# Fitting a minibinder to a helix-turn-helix domain protein

Our target was a helix-turn-helix domain protein from Planctomycetota, or possibly one domain of it. The site combined a short helix, neighbouring strands and an acidic loop.

Here is the target: MDSLTPLEMETLADLVAERVADRMANRRRLLTRQELTEVINVAVPTLDKRLRDDPAFPRIRFGRKVLFDPHAVIAHLAKQSAATEQCDYCETEPVVHRFKTERGIVKTCDECWRFAGQSSDTPDRR

And here is the starting minibinder: SLEAEMARHFSPRQIRIFRRLARKVERKARARGLSEEEVERRVRRLFRRMLELMRDFERLMNQ

Predicted starting complex, target first:
């Protein structure tokens, strides 16, 4: 095993220092898998499942590593959230229930369904 | 006020559900950087939609 010359050691140290500085200054630009889980607040196994199930999930191969642009990931997740059917009433929660009305089939999340079911429990008994 | 309108139209259980939904609407709007006036408009829109849900559900139960 050949040892590095003093020049090679200095060059390697400069490259490592540059990469560390880039990583600290650009932490919001490209992330490792673990760093991404912290940004999007999910467990690592949850992210790994998503990566297996979603070939379109934004990722950047860098040698044997996979890195992530957090802006691309957030835009991708927002696009998927917009494509998920959302409750007709609250417009913020996913559809769980469907029922037929005079206006057609309406779609509700679980909270709105429970809200509607509470009308029969009015507190106006006397 | 909105609190008075809720008391006129919603049961105590419905008020709890509405408040949970309203907090989610507020968090989403604030995360987008919307003004407090726009946050209030979105919560009042949610209130109107919950009234529409009550009317839709009531009609369903009367069929």
């Amino acid at each position: 095993m050949d040892s590095l010359t003093p020049l090679e050691m200095e060059t390697l140290a400069d490259l490592v220092a540059e990469r560390v500085a880039d990583r600290m200054a650009n932490r919001r630009r490209l992330l490792t898998r673990q760093e991404l889980t912290e940004v999007i607040n999910v467990a690592v196994p949850t992210l790994d499942k998503r990566l297996r199930d979603d070939p379109a999930f934004p990722r950047i191969r860098f040698g044997r590593k996979v890195l992530f642009d957090p802006h691309a990931v957030i835009a991708h997740l927002a696009k998927q959230s917009a494509a998920t059917e959302q409750c007709d009433y609250c417009e913020t929660e996913p559809v769980v229930h469907r029922f037929k009305t005079e206006r057609g089939i309406v779609k509700t999340c679980d909270e709105c369904w429970r809200f509607a079911g509470q009308s029969s429990d009015t507190p106006d008994r006397r | 006020s909105l609190e008075a309108e809720m008391a006129r139209h919603f049961s105590p259980r419905q008020i709890r559900i509405f408040r949970r939904l309203a907090r989610k609407v507020e968090r989403k709007a604030r995360a987008r950087g919307l003004s407090e006036e726009e946050v209030e408009r979105r919560v009042r829109r949610l209130f109107r939609r919950m009234l529409e849900l009550m009317r839709d559900f009531e009609r369903l139960m009367n069929q």

The binder faced the site mainly with its second and third helices. They met the target's acidic loop, Asp88 to Glu93, the stretch from Phe99 to Arg103, and the helix from Glu111 to Gln118. The binder had just 63 residues, so any higher number belongs to the target.

Nothing was measured in a lab: every structure and every outcome was a computed prediction. Each mutant was made from, and compared with, the best design so far.

## 1. R13K/R49Y/L53N

We begin with binder Arg13, which rested on target Gln118. Arg49 touched Tyr89, paired with Glu91 and hydrogen-bonded to the Asp88 backbone, while Leu53 sat among Tyr89, Cys112 and Ala116.

The binder bearing these replacements was predicted to fall far short of the starting design. It could not be placed reliably, but losing a salt bridge and making a packed leucine polar were both plausible costs.

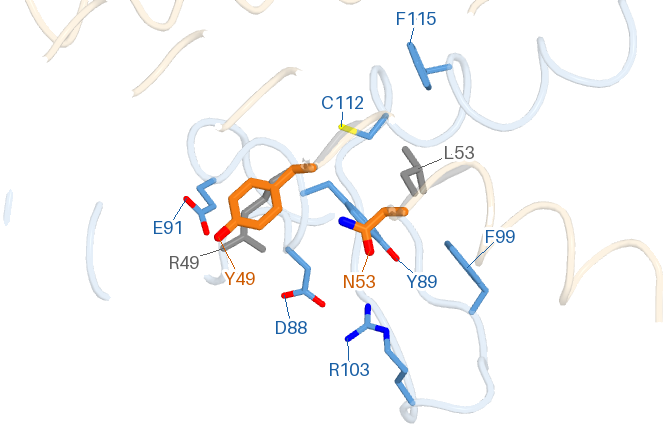
L53N and R49Y laid onto the earlier pose near target Tyr89, Glu91 and Cys112, with old side chains gray, new ones orange and target residues blue. The close-ups each come from a single predicted structure, whose polar contacts are dashed; the text follows the consensus of the predictions, so the two can differ.

## 2. Q14L/L53M

Binder Gln14 lay against target Phe115 and Gln118 and hydrogen-bonded to the Phe115 backbone. It became leucine, while Leu53, beside target Cys112, became methionine.

The predicted binding outlook was strongly negative, with no trustworthy pose. A leucine side chain cannot make that hydrogen bond, and flexible methionine may have fitted position 53 poorly.

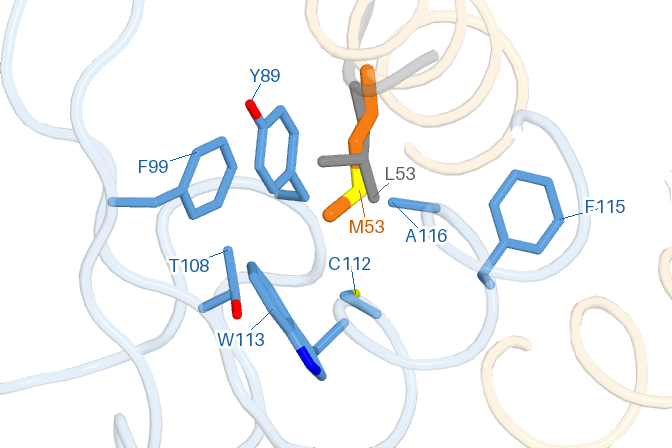
L53M among target Tyr89, Phe99, Cys112 and Ala116.

## 3. F10Y/D56M/Q63V

Binder Phe10 leaned on target Phe115, and terminal Gln63 grazed Glu102. Asp56, on the third helix, hydrogen-bonded to Tyr89 and formed a salt bridge with Arg103.

Here, modelled binding was diminished. Tyr10 kept its contact, Val63 had no steady partner, and Met56 lay against target Phe99, Thr101 and Val106. Target Arg103, however, lost its bridges to both Asp56 and Glu52 and now had binder Arg59 nearby. The added packing probably could not repay that electrostatic cost.

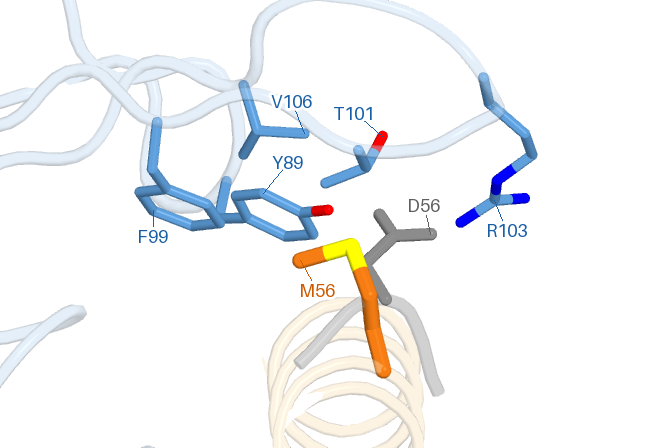
D56M beside target Tyr89, Phe99, Thr101 and Arg103.

## 4. L21I/L60F

Binder Leu21, on the second helix, touched target Cys90 and Glu111. Leu60, near the end of the third, touched Phe99.

This mutant was predicted to be a better binder than the start, and both replacements were carried forward. Ile21 additionally reached target Cys112, Phe60 stayed on Phe99, and binder Leu53 and Asp56 joined it there, with Asp56 also meeting Thr101. Snugger packing seemed the likely reason, though we cannot divide the credit.

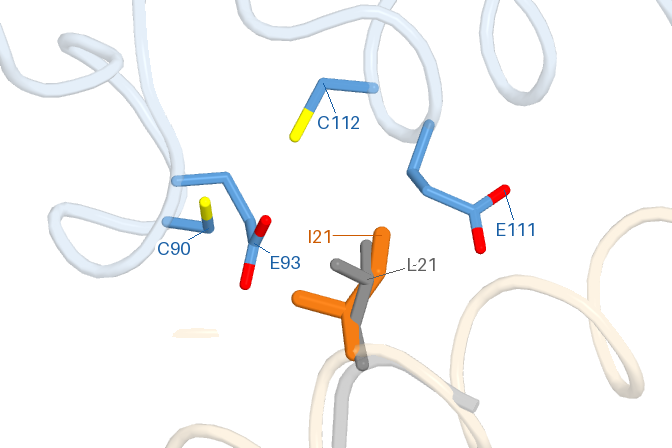
L21I beside target Cys90, Glu111 and Cys112.

## 5. F18H/D56T

Binder Phe18 only brushed target Phe115, whereas Asp56 now engaged Tyr89, Phe99, Thr101 and Arg103.

If these replacements were made, the prediction said, binding would be compromised. His18 remained marginal, and Thr56 merely grazed target Tyr89 and Val106, without the hydrogen bond or salt bridge. With methionine and threonine both appearing in weaker designs, position 56 seemed to need its negative charge.

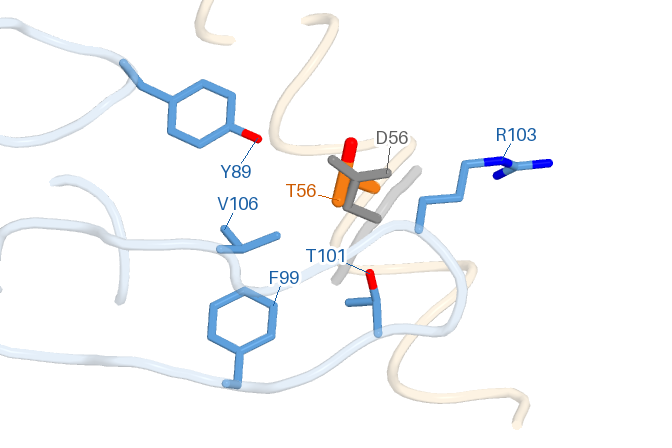
D56T near target Tyr89, Arg103 and Val106.

## 6. M50W/F60I

Now consider binder Met50, nestled among target Tyr89, Cys112 and Phe115, and Phe60, resting on Phe99.

Replacing them with tryptophan and isoleucine greatly worsened predicted binding, leaving no dependable pose. Tryptophan may have been too bulky for the centre of the interface, although Ile60 could have contributed.

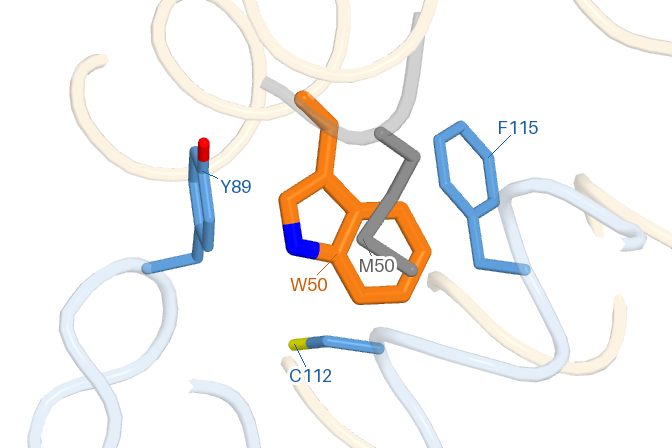
M50W among target Tyr89, Cys112 and Phe115.

## 7. F10I/Q14M/M54I

Binder Phe10, Gln14 and Met54 all converged on target Phe115, with Gln14 also bonding to its backbone.

In the prediction, this mutant heavily underperformed the best design so far. All three new side chains still touched Phe115, and Met14 and Ile54 reached Ser119, but the backbone hydrogen bond was gone. Simply surrounding that ring with hydrophobic groups was apparently not enough.

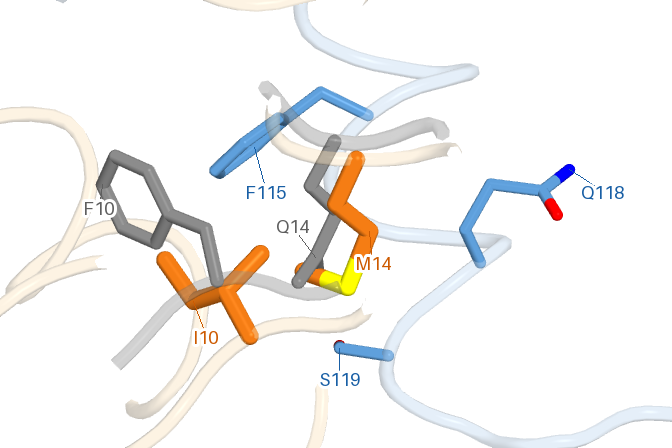
Q14M and F10I beside target Phe115, Gln118 and Ser119.

## 8. F18I/R45K/E52K

Binder Phe18 skimmed target Phe115. On the third helix, Arg45 formed a salt bridge with Glu91, and Glu52 formed another with Arg103.

The computed outlook for binding was negative. Ile18 settled against Phe115 and Lys45 preserved its bridge, but Lys52 put a positive charge beside target Arg103. That repulsion was the likeliest explanation.

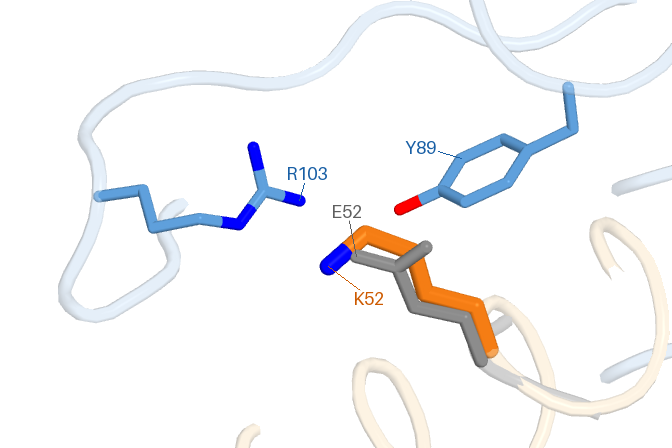
E52K near target Tyr89 and Arg103.

## 9. K28Y/E52Q/F60W

Binder Lys28 touched target Thr92 and hydrogen-bonded to its backbone, Glu52 paired with Arg103, and Phe60 lay on Phe99.

Here, predicted binding was essentially unaffected, and the replacements were not kept. Tyr28 had no lasting contact, Gln52 rested against Arg103, and Trp60 reached Trp113 and Arg125 as well as Phe99. Unless gains masked losses, the Lys28 bond was dispensable, and position 52 accepted a neutral residue more readily than a positive one.

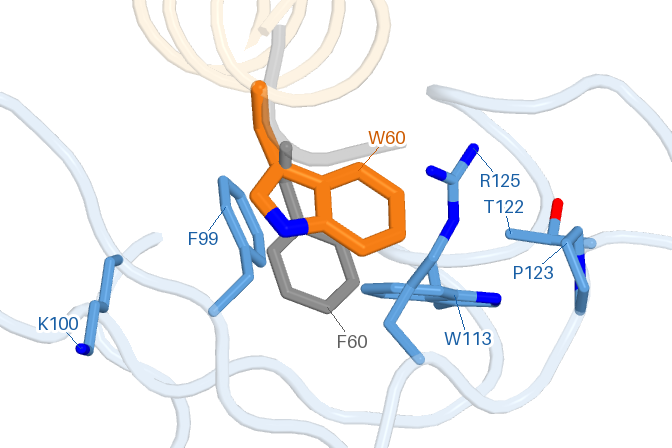
F60W beside target Phe99, Trp113 and Arg125.

## 10. K28A/L53Q

Binder Lys28, the partner of target Thr92, became alanine. Leu53, surrounded by Tyr89, Phe99, Cys112 and Ala116, became glutamine.

This mutant was modelled as a far worse binder than the best design so far. Ala28 hardly reached Thr92, while Gln53 hydrogen-bonded to the Cys112 backbone but lost Phe99. Since Lys28 had already seemed dispensable, the probable cost was burying a polar amide in a hydrophobic hollow.

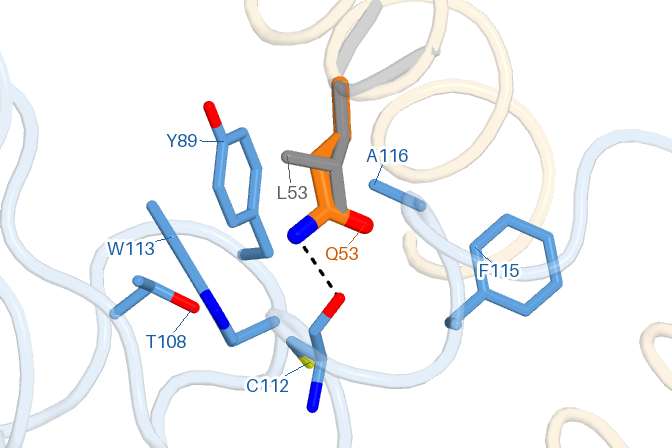
L53Q near target Tyr89, Cys112 and Ala116, with the old binder laid onto the new pose.

## 11. E52Q/D56E/F57Y

Binder Glu52 and Asp56 shared target Arg103, with Asp56 also bonding to Tyr89. Phe57 lay across Phe99, Trp113, Ala116 and Gly117.

The binder bearing these replacements was predicted to outperform the best design so far, and all three were carried forward. Gln52 only brushed Arg103, but Glu56 kept the hydrogen bond and salt bridge and now also packed against that arginine. Tyr57 retained Trp113, Ala116 and Gly117, and binder Arg13 gained a hydrogen bond to Gln118. Glutamate's extra reach may have helped, although it was not tested alone.

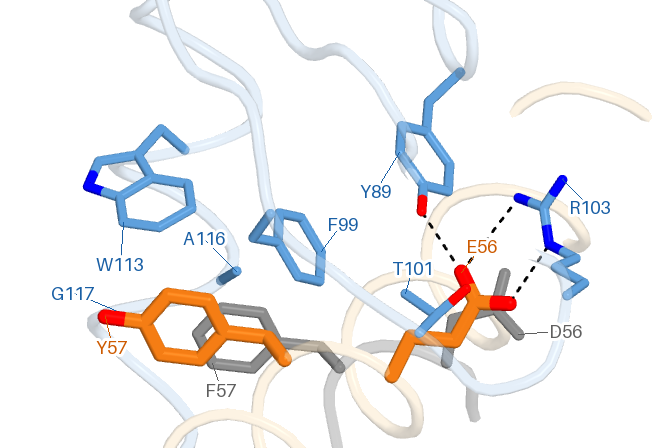
D56E and F57Y beside target Tyr89, Arg103, Trp113 and Ala116.

## 12. F10D/R20K

Binder Phe10 reached from its loop to target Phe115, and Arg20 paired with Glu111.

The binding outlook was computed to be sharply negative. Lys20 maintained the salt bridge, but Asp10 lost steady contact with the target, and binder Glu56 lost its bond to Tyr89. Trading an aromatic ring for a charge beside Phe115 probably did most of the damage.

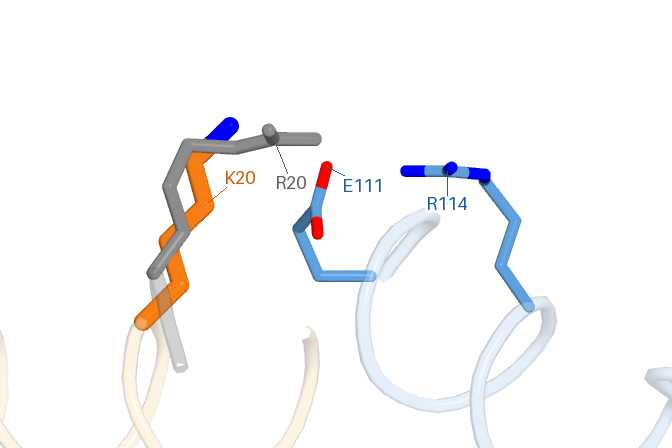
R20K beside target Glu111 and Arg114.

## 13. A31R/F60L

Binder Ala31 had no steady target partner and became arginine. Phe60, on target Phe99, returned to leucine.

Here, modelled binding was about the same, and neither replacement was kept. Arg31 found no partner either, and Leu60 touched Phe99 and Trp113. That tolerance hinted that Ile21 mattered more in the fourth mutant, though the surrounding design had since changed.

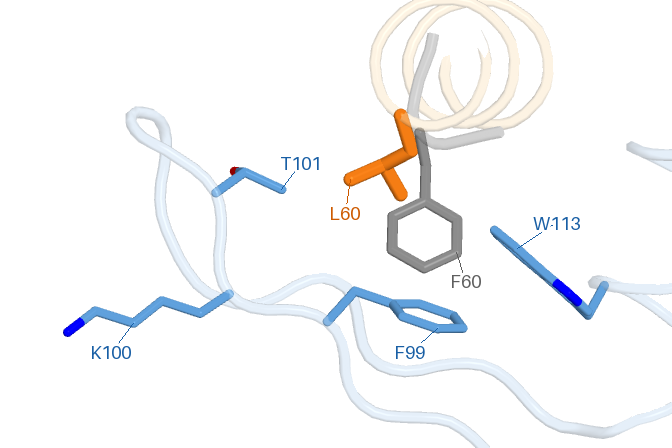
F60L beside target Phe99 and Trp113.

## 14. M50D/E56D

Binder Met50 filled the space among target Tyr89, Cys112 and Phe115, while Glu56 held Tyr89 and Arg103. Both became aspartate.

This mutant was expected to be a far worse binder. The pose shifted, Asp50 kept only Phe115, and Asp56 retained its salt bridge without the Tyr89 bond. Aspartate had served at position 56 before, so suspicion fell on burying a charge at position 50.

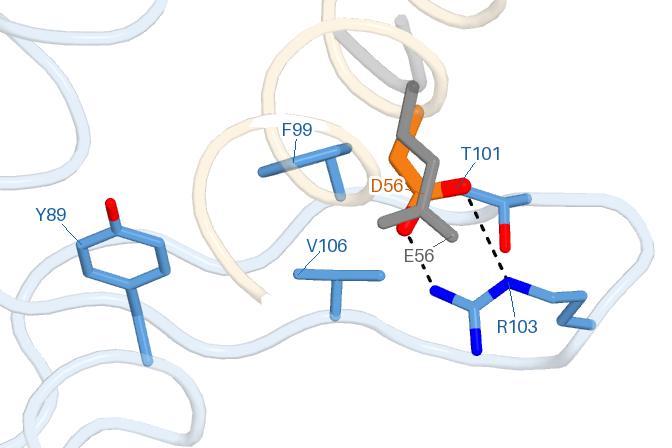
E56D near target Tyr89, Phe99, Thr101 and Arg103.

## 15. Q14H/M54W/Y57L

Binder Gln14 bonded to the backbone of target Phe115, Met54 leaned on the same residue, and Tyr57 covered Trp113, Ala116 and Gly117.

Were these replacements made, binding would be severely compromised, according to the prediction. No reliable pose emerged to tell us why. Histidine may have missed the hydrogen bond, tryptophan may have crowded Phe115, or leucine may have covered too little surface.

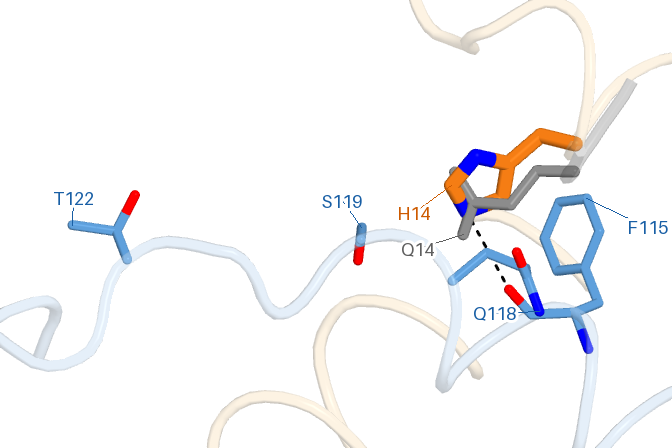
Q14H near target Phe115, Gln118 and Ser119.

## 16. F10N/I21L/Y57I

Consider binder Phe10 on target Phe115, Ile21 against Cys90, Glu111 and Cys112, and Tyr57 over Trp113, Ala116 and Gly117.

Replacing all three made predicted binding much worse and left the pose uncertain. Leu21 had been workable at the start, so losing two aromatic rings along the target helix seemed the larger problem.

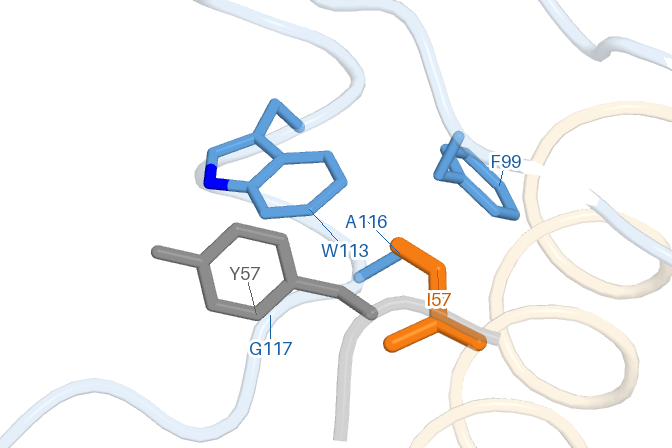
Y57I near target Trp113, Ala116 and Gly117.

## 17. L46N/F60L

On the binder's third helix, Leu46 touched target Cys90 and Phe60 touched Phe99.

The binder bearing these replacements was predicted to perform like the best design so far, which stayed in place. Asn46 hydrogen-bonded to the Tyr89 backbone, and Leu60 again met Phe99 and Trp113. A polar residue was probably acceptable at position 46 because the target loop offered it a partner.

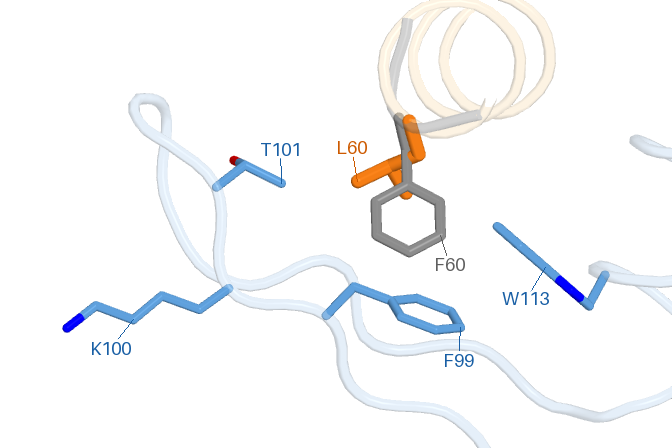
F60L near target Phe99, Thr101 and Trp113.

## 18. H9L/R13S

Binder His9, on the first helix, had no steady target contact. Arg13 lay against target Gln118 and hydrogen-bonded to it.

The predicted outlook was neutral, and neither replacement was retained. Leu9 grazed target Pro123, and Ser13 still touched Gln118 without the hydrogen bond, suggesting that this bond contributed little.

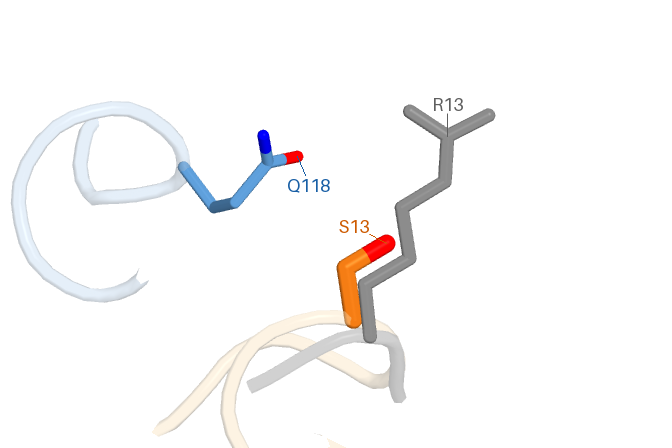
R13S beside target Gln118.

## 19. H9N/R13G

Binder His9, with no steady partner, now became asparagine, and Arg13, on target Gln118, became glycine.

Here too, computed binding was largely unaffected, and the best design so far stood. Asn9 made no lasting contact and Gly13 scarcely reached Gln118. Both positions seemed peripheral, which also made R13K an unlikely culprit in the first mutant.

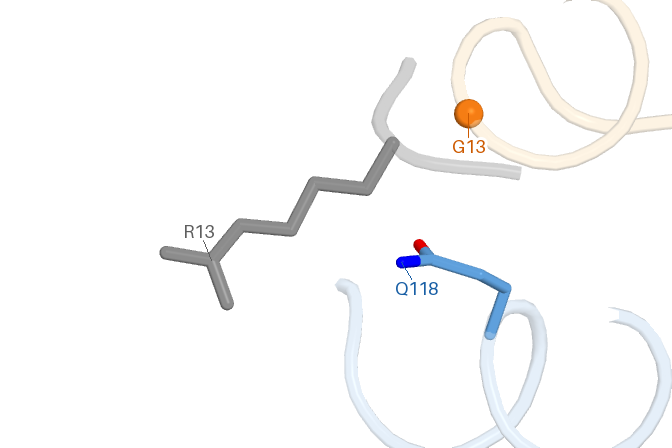
R13G beside target Gln118.

## What this target wants from a binder

The overall best was the eleventh mutant, carrying L21I/E52Q/D56E/F57Y/L60F. It was predicted to bind far better than the start, with a confidently modelled interface.

Here is its sequence: SLEAEMARHFSPRQIRIFRRIARKVERKARARGLSEEEVERRVRRLFRRMLQLMREYERFMNQ

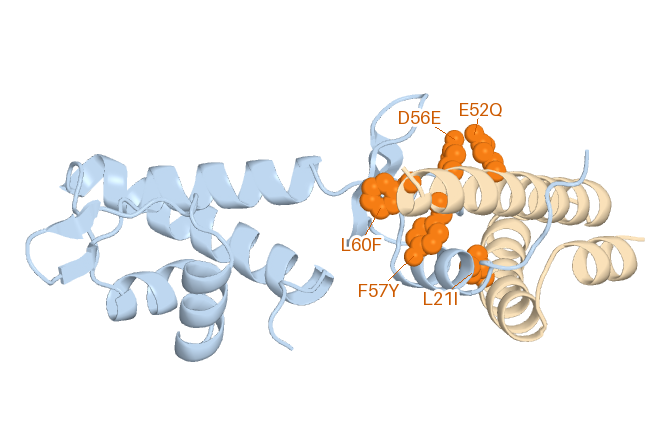
The whole final complex, with the target pale blue, the binder pale orange and the side chains that differ from the start as orange spheres.

So what should we take away? Replacements always came in groups, so these lessons are inferences. The predictions favored a hydrophobic centre of medium-sized side chains: binder Met50 and Leu53 against target Tyr89 and Cys112, with Ile21 alongside. Along the target helix, they favored Phe10 and Met54 on Phe115, Gln14 bonding to its backbone, and an aromatic ring at binder position 57.

Around that centre, they favored complementary charges. That meant an acid at binder position 56, glutamate in the best design, facing target Arg103, while binder Arg20, Lys24, Arg45 and Arg49 met the target's glutamates. Binder positions 9, 13, 28, 31 and 46 appeared more forgiving, and position 60 accepted leucine, phenylalanine or tryptophan.

The predictions disfavored designs that put polar residues at binder positions 10 or 53, placed charge or bulk at 50, gave up Gln14 or the ring at 57, or answered target Arg103 with a neutral residue at 56 or a positive one at 52.